Shaping a helical minibinder for a bacterial cytoplasmic protein

A lone arginine stands among the leucines, valines and methionines of a largely helical site on the target, a bacterial cytoplasmic protein. The binder has 81 residues and two helices. Every structure and binding change here is a computational prediction, not an observation.

Target sequence: MGEKKDHLKKLSELSEKIMALANSIRQAEKDMESTLRDEIEARDLQNVKERMKAVEETLCVLQEEVGHVEAEHYKKAKETH

Starting binder: SFKKLIKLVKKALKQSDDLIDDFDDVIDSQKKLDDDDEELKKNTIKQLKAFRKKFVDIRDVLKDIKKFIKEELEEEEKENN

Predicted structure:
């Protein structure tokens, strides 16, 4: 395969992996709320949830930026064909 | 650019490290509880450790993503020179 085709495939795989991590965090937050709400102090639960949301948000921004890099590579490929 | 992607991955890694530390703090607090229900306490700690492990695994994936992005940045720099 050509070098440009491999690059786009790698970026697509990266995007999928990042989204899977974000979904795993979202699901873990729901699971943690349902299983630990009455088992640990509310402050501890809130602190962990806020950090989980921060990681999730950063992954969402990262996934968006991968999309921008993908668009740049696709645009370059069209211009040079 | 890959430069922006690296910054975002590093941010996500730091947030993940802080989250794992928060889990450790909550686990330690749970161990110190003067609670008559030892079985419930043990189950709560077991659940906290399971969530902690999930985020350790997420952090490991983020480290792999960082490595991939660093390699792509280095490759891009070679092509521009």
């Amino acid at each position: 395969m050509g070098e440009k085709k491999d690059h786009l495939k790698k970026l697509s795989e990266l995007s999928e992996k990042i989204m899977a991590l974000a979904n795993s965090i979202r699901q873990a937050e729901k699971d943690m709320e349902s299983t630990l709400r009455d088992e640990i102090e509310a402050r501890d639960l809130q602190n962990v949830k806020e950090r989980m949301k921060a990681v999730e948000e950063t992954l969402c921004v990262l996934q968006e930026e991968v999309g921008h890099v993908e668009a740049e590579h696709y645009k370059k490929a069209k211009e040079t064909h | 650019s890959f430069k922006k992607l690296i910054k975002l991955v590093k941010k996500a890694l730091k947030q993940s490290d802080d989250l794992i530390d928060d889990f450790d703090d909550v686990i330690d607090s749970q161990k110190k509880l003067d609670d008559d229900d030892e079985e419930l306490k043990k189950n709560t700690i077991k659940q906290l450790k399971a969530f902690r492990k999930k985020f350790v695994d997420i952090r490991d994936v983020l480290k792999d993503i960082k490595k991939f992005i660093k390699e792509e940045l280095e490759e891009e720099e070679k092509e521009n020179n």

Each mutant is made from and compared with the reference, the best design so far. Residues belong to the binder unless marked as the target's.

Problem 1. Does S1->Y/F68->R leave the starting binder's affinity intact?

Solution. No, predicted affinity drops, and the start remains the reference. Position 1 is the chain's tip and 68 lies in helix 2. Neither design is placed reliably on the target, so contacts cannot explain the drop.

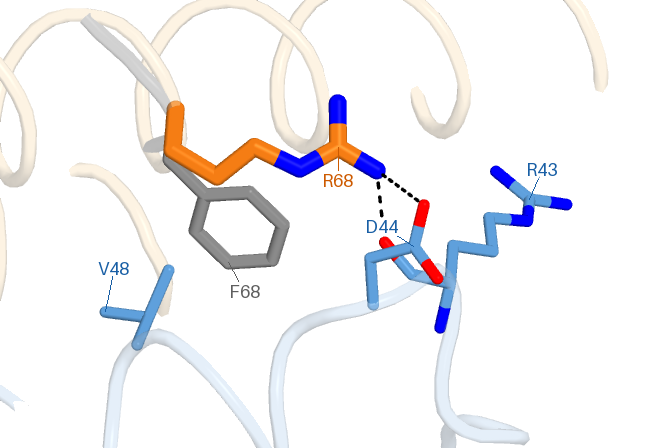
F68->R, old side chain gray and new orange, near target R43, D44 and V48 in blue, with the old binder laid onto the new pose. Only one of the repeated predictions is pictured each time, with dashes for its possible hydrogen bonds; the text counts only contacts that most of the models share.

Problem 2. Does L5->M make a better binder?

Solution. Yes, a far better one in the prediction, and it becomes the reference. The binder now has a defined placement, with M5 in helix 1 against target L62, E65, V66 and V69. A flexible, unbranched chain may fit this patch better than branched leucine.

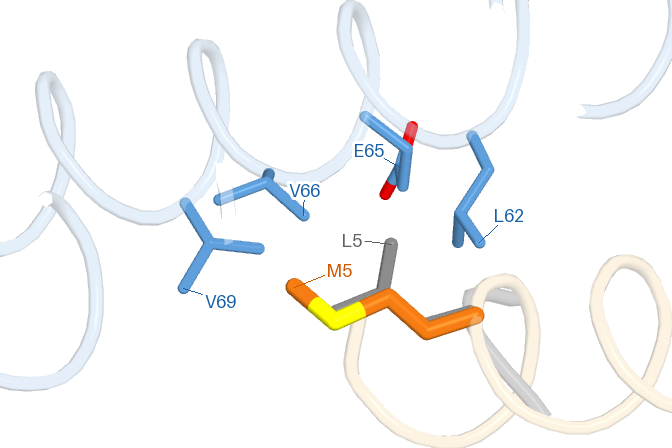
L5->M beside target L62, E65, V66 and V69.

Problem 3. What does F55->K/V61->F do to affinity?

Solution. It lowers predicted affinity, so both helix 2 changes are dropped. F55 touches target I25, A28 and M52, whereas lysine keeps only M52. Position 61 retains target K17 and L21. Putting charge into a hydrophobic patch is the likelier cost, though neither change is tested alone.

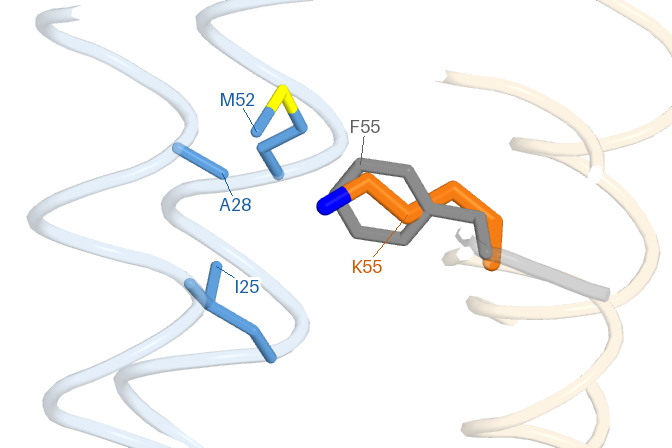
F55->K beside target I25, A28 and M52.

Problem 4. How would you characterise the outcome of D34->P/F68->T?

Solution. Predicted binding improves, and both changes are kept. Threonine preserves the ring's contact with target L14 but leaves target K10, which forms a salt bridge with binder E72. Position 34 has no lasting target contact either way, but proline might help by stiffening its loop.

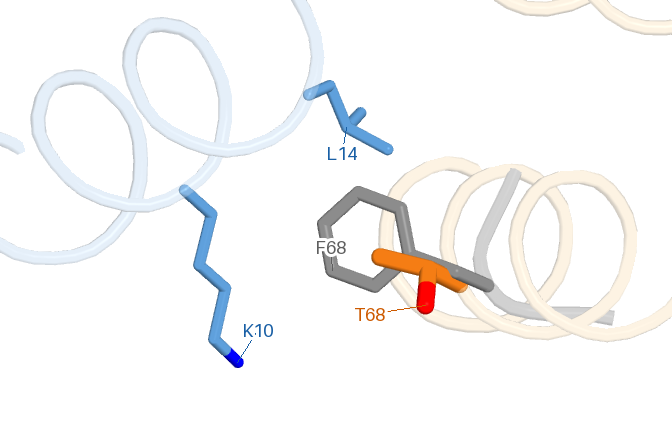
F68->T beside target K10 and L14.

Problem 5. Is binding better after L48->F, or not?

Solution. It is predicted to be far worse, and the reference stands. Either residue in helix 2 meets target L36 and I40, but binder V26 now loses target I40, and binder T44 loses target E39. The larger ring may push its neighbours away.

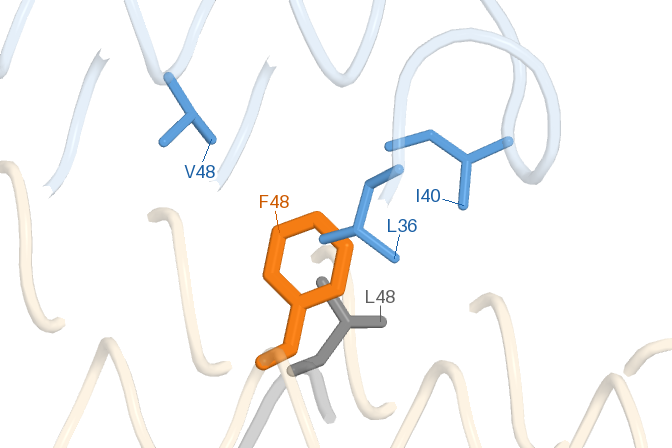
L48->F beside target L36, I40 and V48.

Problem 6. Is it true that K4->L/L40->Q would leave binding unaffected?

Solution. No, predicted binding rises, giving a new reference. In helix 1, position 4 gives up its salt bridge to target E65 but still rests against it. In helix 2, Q40 hydrogen-bonds to target E39, where leucine had no steady partner. That bond may contribute to the gain, which comes despite binder L48 losing target I40.

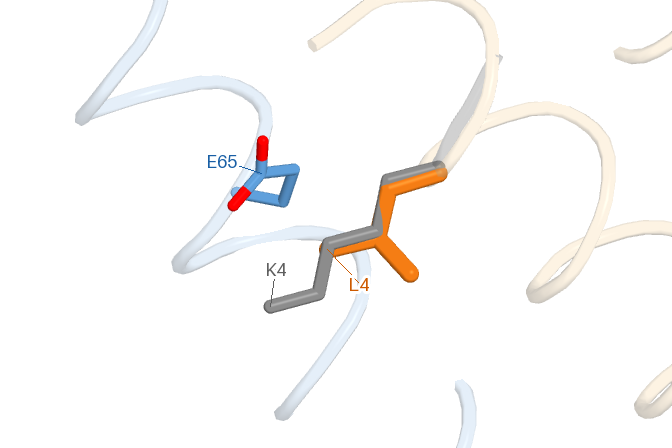
K4->L beside target E65.

Problem 7. Does L62->W/E76->R leave affinity intact?

Solution. No, modelled affinity drops sharply, and neither helix 2 change is kept. Tryptophan retains target L21 and adds target V55, L59 and L62. Arginine engages target H7 and H73, which glutamate only grazes, and hydrogen-bonds to the latter. These gains do not explain the drop, but binder I65 loses target K17, perhaps a sign of crowding.

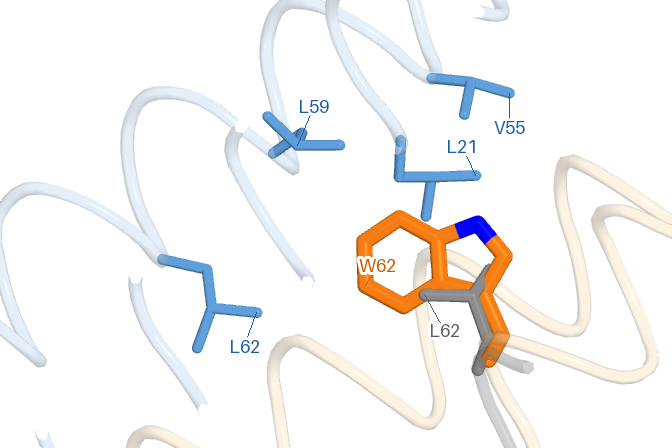
Binder L62->W beside target L21, V55, L59 and L62.

Problem 8. Does T68->E/E79->K make a better binder?

Solution. No, it is predicted to be about the same, so the reference stays. E68 keeps target L14 and adds a salt bridge to target K17. K79, late in helix 2, turns a like-charge encounter with target E3 into another. Such pairs may barely repay the cost of shedding water.

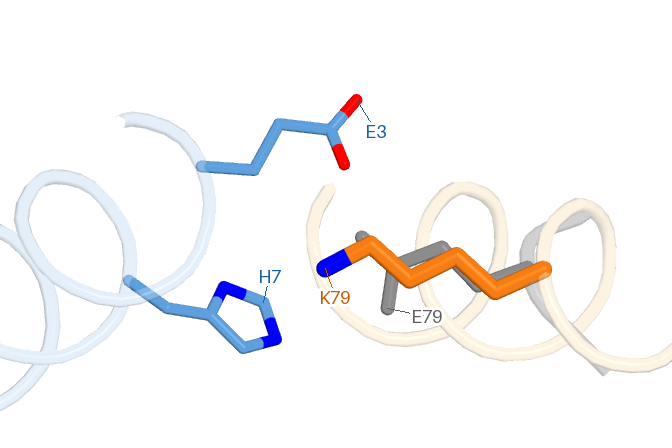
E79->K beside target E3 and H7.

Problem 9. What does S16->Y/E72->S do to affinity?

Solution. It lowers computed affinity, and the mutant is discarded. Tyrosine in helix 1 leans on target V55, which serine only brushes. In helix 2, S72 loses glutamate's hydrogen bond to target H7 and its packing against target H7 and K10. This plausibly hurts, although binder F55 and T68 also lose contacts.

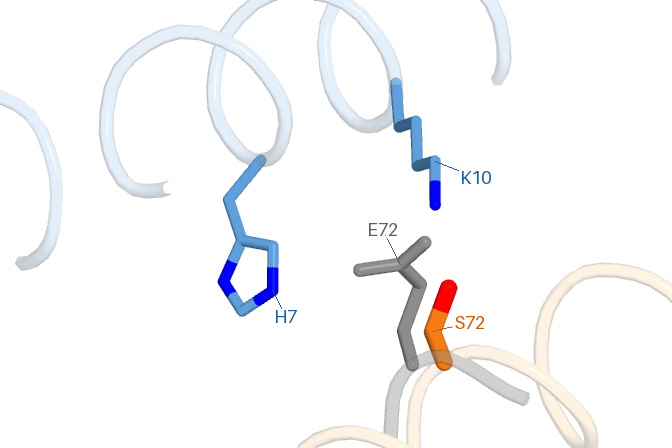
E72->S beside target H7 and K10.

Problem 10. How would you characterise the outcome of L48->F on the present reference?

Solution. Predicted binding is impaired, so leucine stays. The ring keeps target L36 and adds target I40, but binder Q30 loses that same isoleucine. Both attempts suggest that bulk here displaces neighbours.

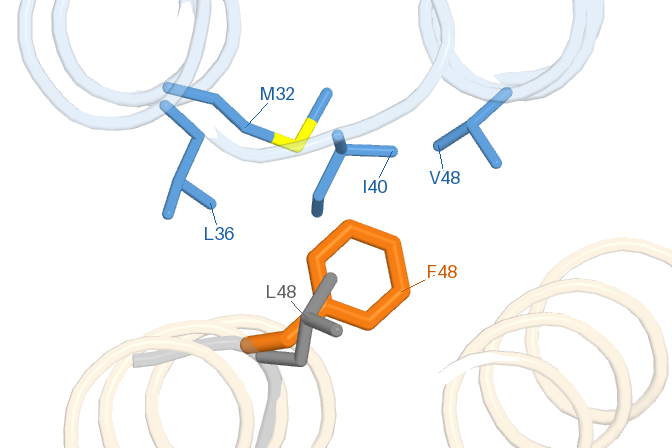
L48->F beside target M32, L36, I40 and V48.

Problem 11. Is binding better after K11->F, or not?

Solution. Not better; predicted binding is essentially unchanged, and lysine stays. Both side chains reach target T58 from helix 1, so lysine's hydrocarbon stem may already supply the useful packing.

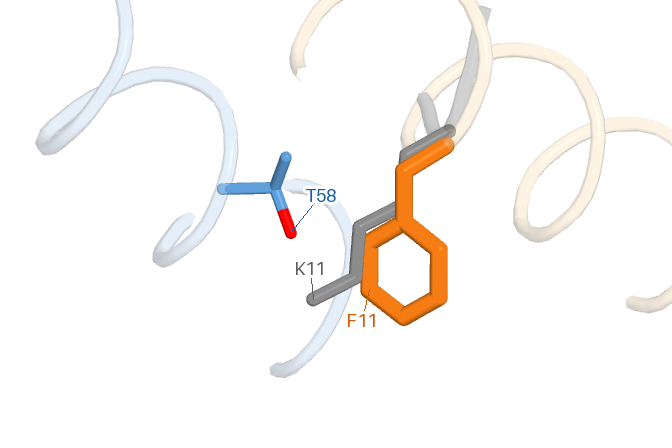
K11->F beside target T58.

Problem 12. Is it true that L4->A/L19->M would leave binding unaffected?

Solution. Yes, predicted binding is essentially unaffected, and the reference holds. Alanine still touches target E65, suggesting that position 4 needs little bulk. Further along helix 1, methionine keeps target R51 and M52 but loses target V48. Gains and losses along helix 2 may balance out.

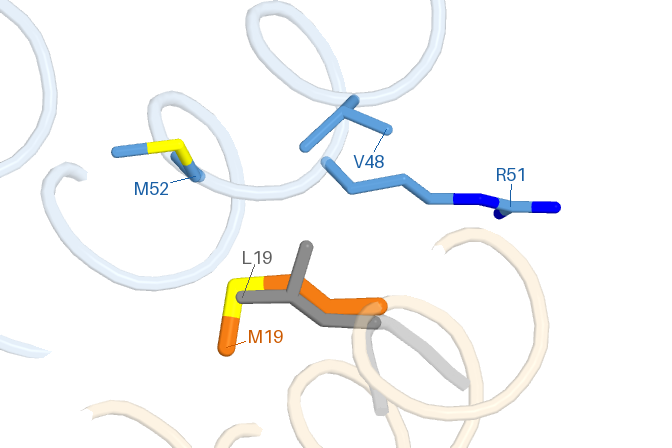
L19->M beside target V48, R51 and M52.

Problem 13. Does E79->N leave affinity intact?

Solution. Yes, modelled affinity is intact, and the reference is retained. Asparagine removes the like charge near target E3 and scarcely reaches it. As with lysine earlier, relieving this repulsion seems to matter little.

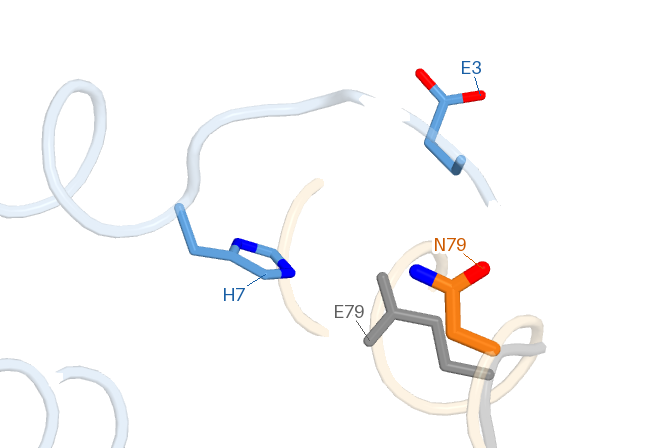
E79->N beside target E3 and H7.

Problem 14. Does M5->Q/E75->I make a better binder?

Solution. No, the prediction is about the same, and neither change is adopted. Glutamine keeps methionine's contacts with target L62, E65 and V66, consistent with a preference for unbranched shape. I75 in helix 2 removes a negative charge near target E3 and finds no steady partner.

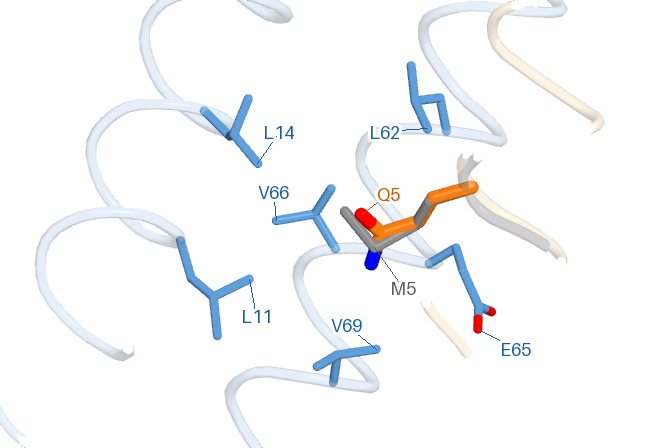
M5->Q beside target L62, E65, V66 and V69.

Problem 15. What does I65->L/E72->K do to affinity?

Solution. It greatly lowers predicted affinity, and the reference stands. The binder shifts: position 65 in helix 2 leaves target L14 and K17 for target V48, R51 and M52, while position 72 trades target H7 and K10 for a salt bridge with target D44. Reversing the charge beside target K10 may unsettle the original placement, though leucine's different branching could contribute.

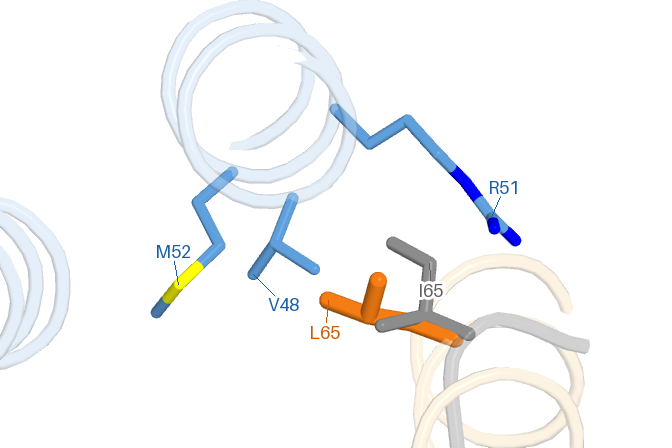
I65->L near target V48, R51 and M52, with the old binder laid onto the new pose.

Problem 16. How would you characterise the outcome of D22->T/E75->I?

Solution. Predicted binding improves, and both changes are kept. In helix 1, threonine replaces aspartate's salt bridge to target R51 with a hydrogen bond and adds packing against target V48. Its hydroxyl and methyl groups plausibly suit this mixed surface. I75 again removes charge near target E3, but neither change is isolated.

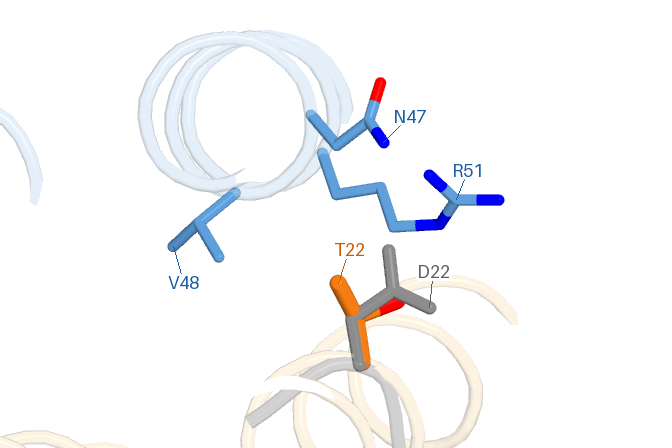
D22->T beside target N47, V48 and R51.

This last mutant is the best overall. It carries K4->L/L5->M/D22->T/D34->P/L40->Q/F68->T/E75->I and is predicted to bind far better than the start, with a confidently modelled interface.

Final binder: SFKLMIKLVKKALKQSDDLIDTFDDVIDSQKKLPDDDEEQKKNTIKQLKAFRKKFVDIRDVLKDIKKTIKEELEIEEKENN

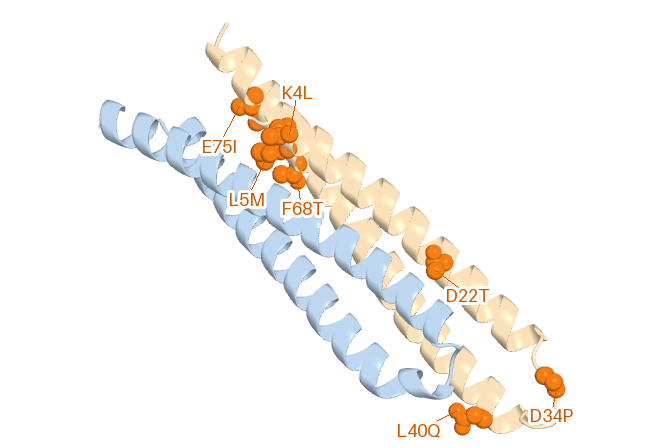
The final complex, target pale blue and binder pale orange, with side chains that differ from the start as orange spheres.

For this target, the predictions favor a long hydrophobic face across both helices: a flexible, unbranched residue at 5, with L8, L19, F23, L48, F51, F55, L62 and I65. They favor designs with polar partners alongside it, namely T22 for target R51, Q40 for target E39 and E72 for target H7 and K10. Positions 4, 11 and 79 appear tolerant. The predictions argue against phenylalanine at 48 and, less directly because the changes come in pairs, against lysine at 55, tryptophan at 62 and giving up the glutamate at 72.